Target, a Streptococcus type II toxin-antitoxin toxin of the PemK/MazF family: MKISFEKGKLGKLSQGDLVWLDPNPVQGHEQGNYRPYVVISREETNRSNVVTLLPLTKTERKLPFRYPVEFSKYRGWVVIDQPRAFDLRDRFYQFDDEEFLSKAELGDILGRFKAIFF

Starting minibinder, 66 residues: QRVFSAAERRRYIRFFAQLVRNFERSGRGSPRVRRLIRRLRRKLARVRAGRGTINELFEVFFELIQ

The predicted pose of the binder on its target:
């Protein structure tokens, strides 16, 4: 699959958006091991260029804090207990404004995320 | 109420250290975001010293992402 990458769209990322990025980018290369994440930080915070995300996996495991999701071109589980934070200024990422969690899914995920720590 | 394993504790400390480092490298953010990051940095130092809890870090974090 050919992945189009954009920089400078940080102000458009919202909670629940599906984003593809390489967690360990190689300097000077656009091609990499791009993996899917969902955004959980709000737009005000994202404008700092630092975004908080939850990883997605296609690997089914009998572990707590896995939430099933289905996007138009991806089916898998959100890994709720493993948040990641990336600075998106100096890496490429792909974002499709039609690929995002429903309000209900986002609410459930954020609620379960909070339950881990409260 | 949740008790974190040693591995979970190390993972969350690493997450918060990376979060704070990334915001510091950014040098950007609203006054509110910058204030929350400074508070998070202070609480992280306490947790690393054995004088705070992971829950305290997440309390500040929820203000940051919500």

The site had a hydrophobic patch at the target's C-terminus (F113, F117, F118), a stretch of mostly strand (V50, T52, P83 to F86) and a polar edge (R42, E44, T45, S48). Binder helix 1 lay along the strands, helix 3 covered the phenylalanines, and the start of helix 2 met target E44. All structures and binding changes here came from computation, and none was observed experimentally.

The first step, N22L with Q66E, was predicted to strengthen binding. In helix 1, N22 had touched target V50 and hydrogen-bonded to the backbone of A85. Leucine traded that bond for nonpolar contact with V50, A85 and F86. At the binder's C-terminus, E66 gave up a backbone hydrogen bond to target R42 and formed a salt bridge with K114. Either could have helped, and both were carried forward.

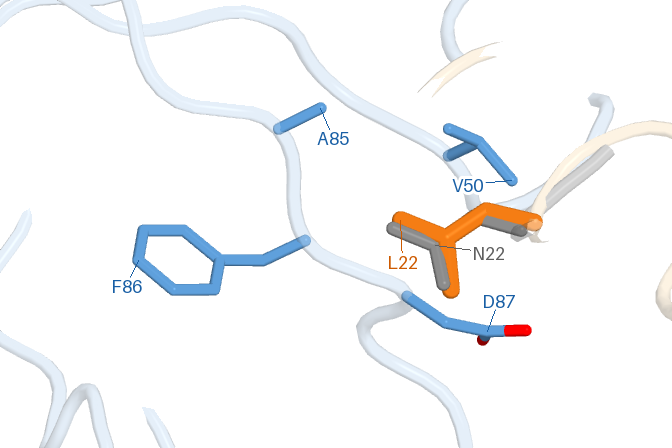
N22L beside target V50, A85, F86 and D87, with the old side chain gray, the new one orange and target residues blue. Throughout, dashed lines are the polar contacts of just the one model drawn; some don't hold up in repeat predictions, and the text doesn't count them.

S26G with F61L left predicted binding about level, and the parent stayed. Glycine lost the serine's hydrogen bond to the backbone of target S48. In helix 3, leucine still met target F113 but no longer reached T52. Binder F58 picked up target P83, although the contacts did not clearly explain why the losses were tolerated.

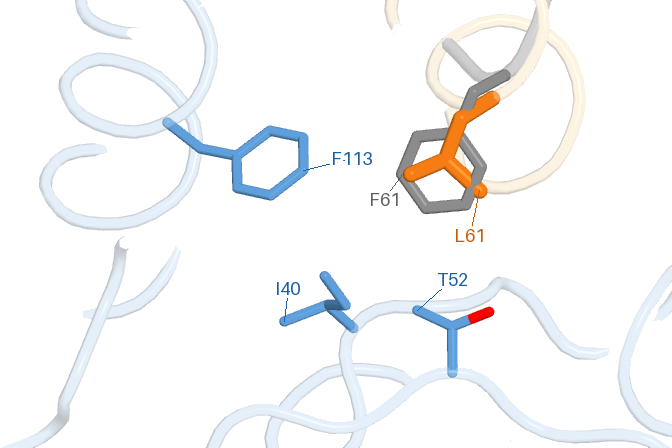
F61L with target I40, T52 and F113.

F4Y with L22H underperformed badly in silico and was dropped. In the N-terminal loop, tyrosine kept target F117 but lost I116. Histidine retained the leucine's neighbours, target V50, A85 and F86, and added D87. Placing a polar ring against that largely nonpolar surface may have been costly, since polar atoms must shed water to sit there.

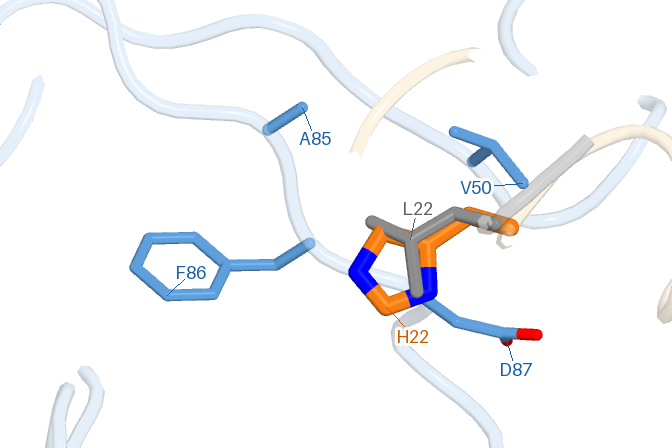
L22H against target V50, A85, F86 and D87.

Pairing F4Y with R25N instead made no appreciable difference to predicted binding, and the parent was retained. Y4 again touched only target F117. Binder R25 had merely grazed target R89 and D90, so asparagine had little to lose. With the tyrosine tolerated here, L22H became the likelier cause of the preceding drop.

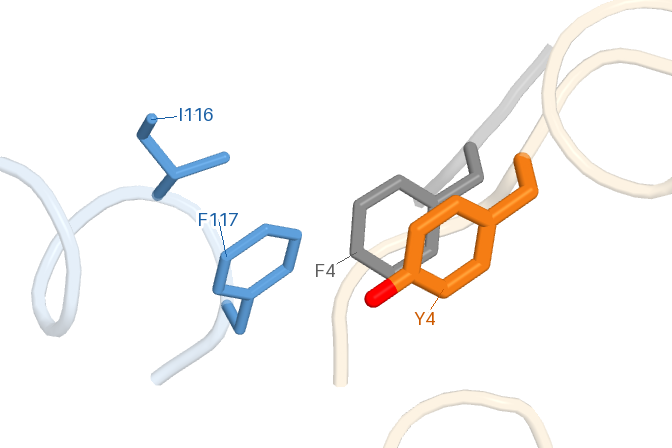
F4Y next to target I116 and F117.

With F58M and I65L, both in helix 3, the design was predicted to bind more tightly and became the parent. Flexible methionine preserved the ring's contacts with target F113 and F117. L65 kept target I40 and a backbone hydrogen bond to Q15, and reached F113 while losing S41 and R42. Binder E66 regained its backbone bond to R42, and I54 met target F117. The new shapes may have seated the helix better, though their contributions could not be separated.

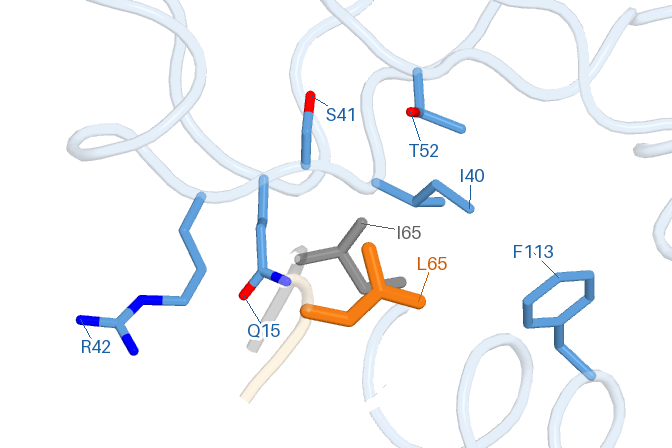
I65L among target Q15, I40, S41, R42, T52 and F113.

F15L with L19I was predicted to weaken binding sharply and was discarded. The F15 ring in helix 1 had spanned target T52, P83, R84 and A85, whereas leucine reached only P83. Isoleucine at 19 still touched A85. Binder R11 also lost target Q82 and a salt bridge to D81. The lost ring coverage was a plausible cause, though β-branched isoleucine also suits a helix less well.

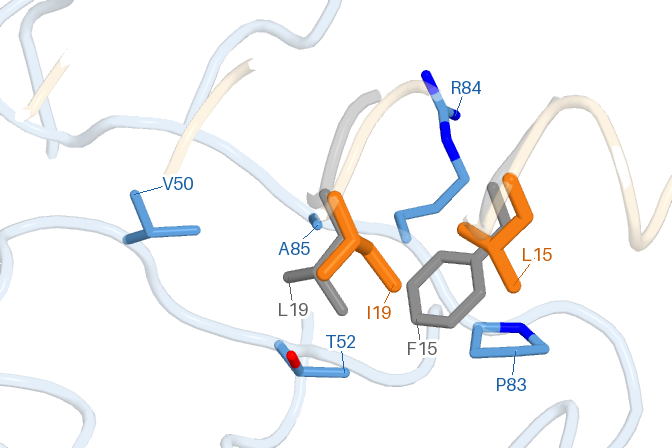
F15L and L19I facing target V50, T52, P83, R84 and A85.

F4L with F23H outperformed the parent in silico, and both mutations were kept. L4 held target F117 and released I116, while binder R2 gained a backbone-to-backbone hydrogen bond with I116 and contact with target F65. In helix 1, histidine kept target V50 but left T45 and S48. Both mutated residues thus touched less, and the gain may have come from the resettled N-terminus or from removing a hydrophobic ring from the polar edge.

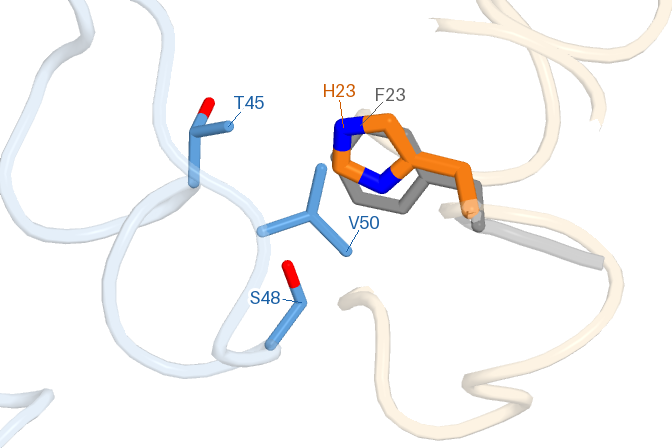
F23H near target T45, S48 and V50.

Predicted binding was essentially unchanged by Q1R with R28W, so neither was adopted. Residue 1 only brushed the target's C-terminus in either form. In the loop after helix 1, tryptophan kept target S48, added R47 and removed a positive charge close to R89. Binder R25 also formed salt bridges with target D87 and D90, yet these apparent gains brought no net benefit.

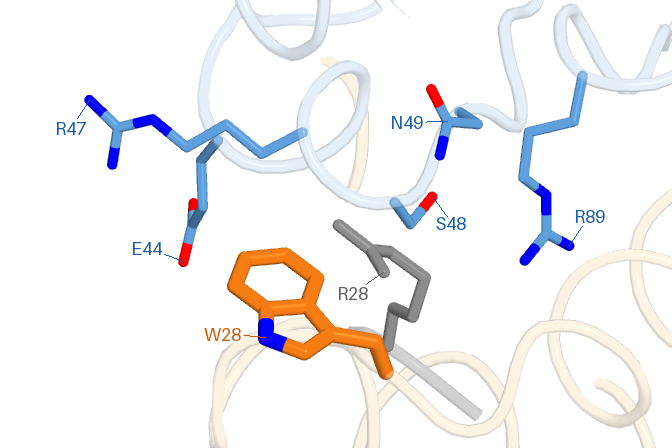
R28W with target E44, R47, S48, N49 and R89.

R2Y with R28Q also came out even in silico and was set aside. Tyrosine rested against target F65 and I116 without the arginine's backbone hydrogen bond. Q28 kept target S48 and again removed the like charge near R89. That repulsion was probably mild, as exposed charges are screened by water.

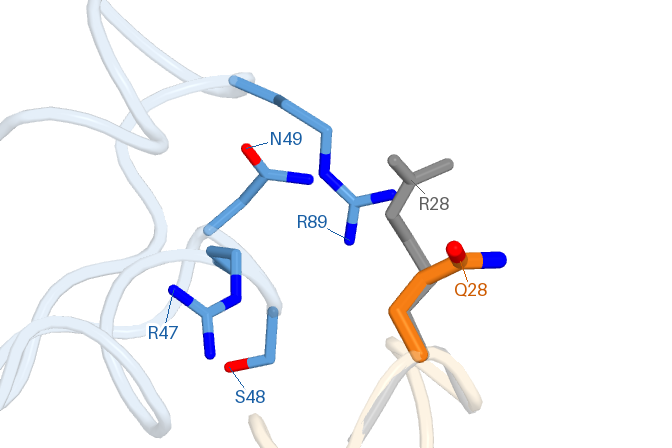
R28Q near target R47, S48, N49 and R89.

The design carrying F15W and I54F was predicted to bind more weakly and was not kept. Tryptophan covered target T52, P83 and R84 but lost A85. In helix 3, F54 made fuller contact with target F117 than isoleucine had, while binder R2 lost its backbone bond to I116. Together with the leucine variant, this suggested that phenylalanine fitted position 15 best, although neither replacement was tested alone.

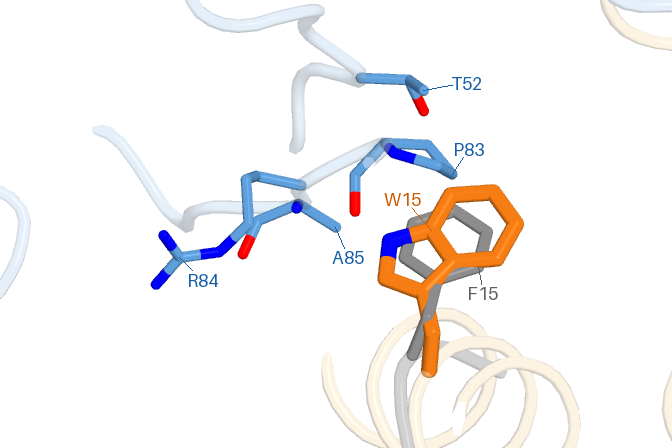
F15W over target T52, P83, R84 and A85.

R2N with Q18L had no clear effect on predicted binding, leaving the parent in place. Asparagine lost target F65 but touched I116 and hydrogen-bonded to its backbone. Position 18 in helix 1 only skimmed target A85 before and after, so leucine apparently found little surface to bury.

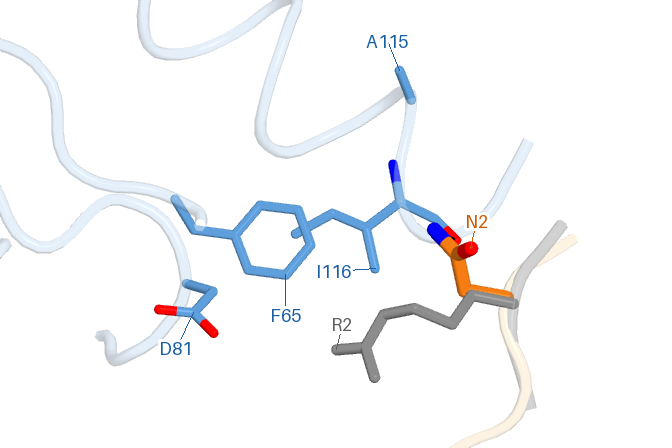
R2N beside target F65, D81, A115 and I116.

I54W with L65F underperformed in silico and was rejected. W54 leaned on target F117. The new phenylalanine at 65 touched target I40, S41 and T52 but lost the backbone hydrogen bond to Q15, and binder R2 lost its bond to I116. Extra bulk at either end of helix 3 may have shifted the binder.

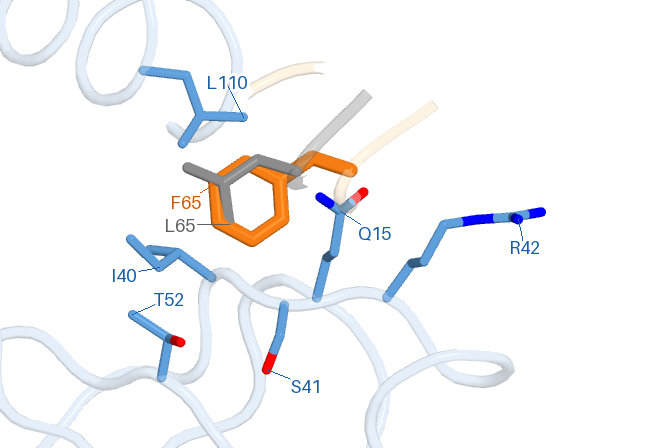
L65F among target Q15, I40, S41, R42, T52 and L110.

R11Q with S30P neither strengthened nor weakened predicted binding noticeably, and the parent stood. In helix 1, the shorter glutamine withdrew almost entirely from target Q82. Proline, in the loop before helix 2, stayed against target E44 but could not supply the serine's hydrogen bond. Both contacts seemed dispensable, unless small gains nearby, such as binder V33 meeting target T45, offset them.

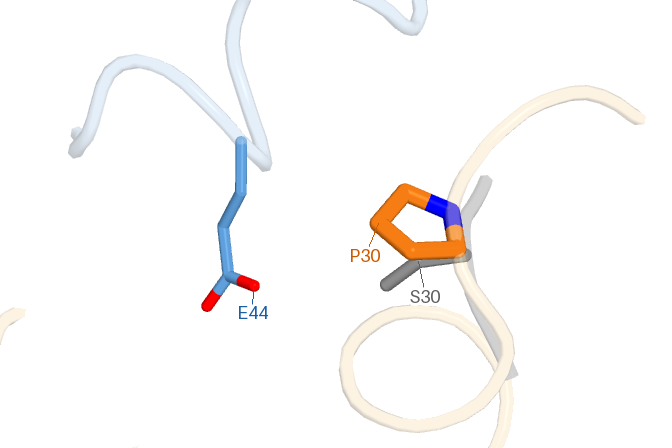
S30P next to target E44.

M58D with E59I was predicted to weaken binding and went no further. Aspartate remained against target F117 and F118, as methionine had been in this parent, while I59 largely lost the glutamate's contact with F118. A carboxylate is costly to bury against phenylalanines, which offered a likely explanation, though the change at 59 may have contributed.

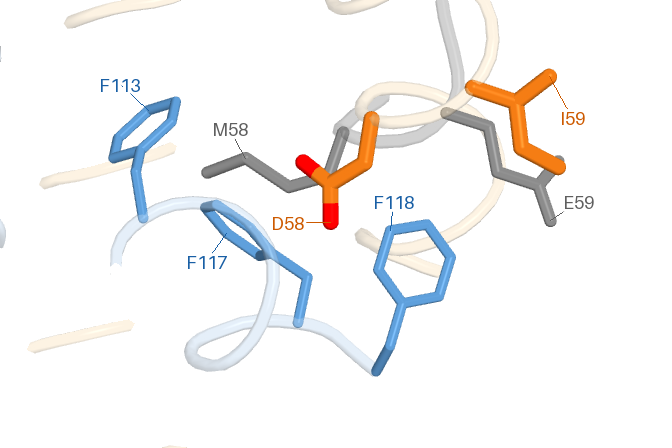
M58D and E59I facing target F113, F117 and F118.

H23Y with E59W was predicted to bind more weakly too, and was dropped. Tyrosine kept target V50, recovered T45 and S48, and hydrogen-bonded to T45. Tryptophan touched target F118 as glutamate had. These richer contacts did not explain the decline, though it fitted the idea that a larger ring at 23 was unhelpful.

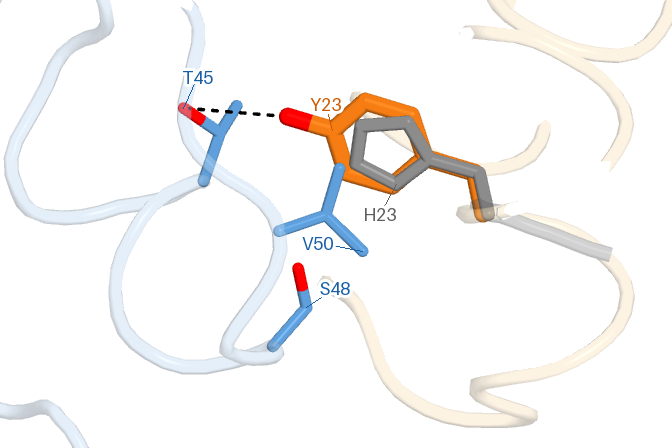
H23Y with target T45, S48 and V50.

Combining R2N with L65W underperformed in silico, so the parent remained. N2 kept the backbone bond to target I116 and lost target F65. W65 touched target I40 but, like phenylalanine before it, lost the backbone bond to Q15. Since R2N had been tolerated earlier, the bulky ring was the likelier culprit.

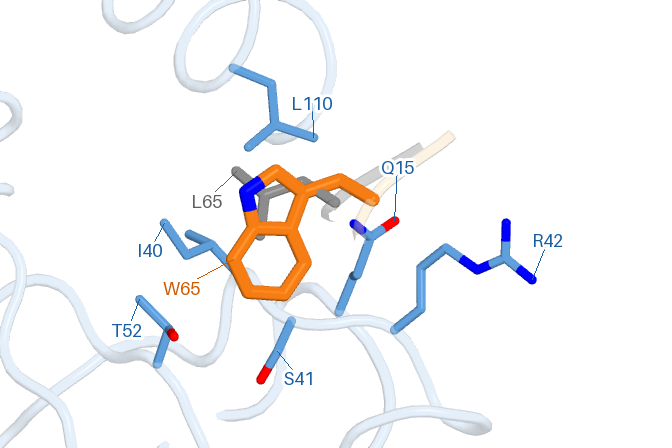
L65W among target Q15, I40, S41, R42, T52 and L110.

Q1R with M58R was predicted to weaken binding greatly and was discarded. R1 touched target F118, and R58 lay against F117 and F118. Binder L4 lost target F117, and R2 lost its bond to I116. Q1R had been tolerated before, which pointed to position 58, where charges of both signs had now accompanied a decline.

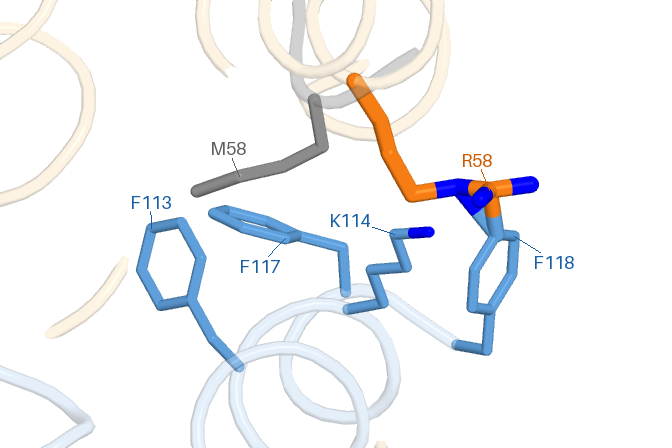
M58R against target F113, K114, F117 and F118.

The best design overall carried F4L, N22L, F23H, F58M, I65L and Q66E. It was predicted to bind far more tightly than the start, with a confidently modelled interface.

Final sequence: QRVLSAAERRRYIRFFAQLVRLHERSGRGSPRVRRLIRRLRRKLARVRAGRGTINELMEVFFELLE

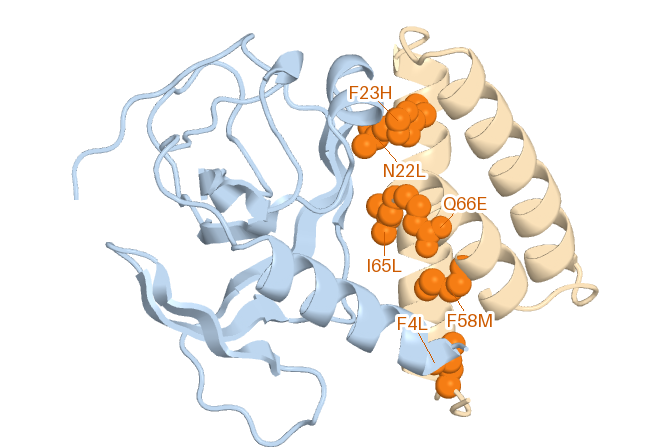
The whole final complex, with the target pale blue, the binder pale orange and side chains that differ from the start as orange spheres.

The predictions favored nonpolar cover on two target surfaces. Over target F113, F117 and F118, that meant methionine at binder position 58, supported by L4, Y12, F61 and F62, though Y12 and F62 were never varied. Along the strands, it meant phenylalanine at 15, spanning target T52 and P83 to A85, and leucine at 22 against V50, A85 and F86. At the edges, the favored design had histidine at 23, leucine at 65 beside target I40, and glutamate at 66 paired with target K114. Binder positions 1, 2, 11, 18, 25, 26, 28 and 30 tolerated the substitutions tried, as did 61 with leucine. Bearing in mind that mutations always came in pairs, the predictions argued against charge at 58, histidine at 22, a smaller or larger residue at 15, and aromatic bulk at 54 or 65.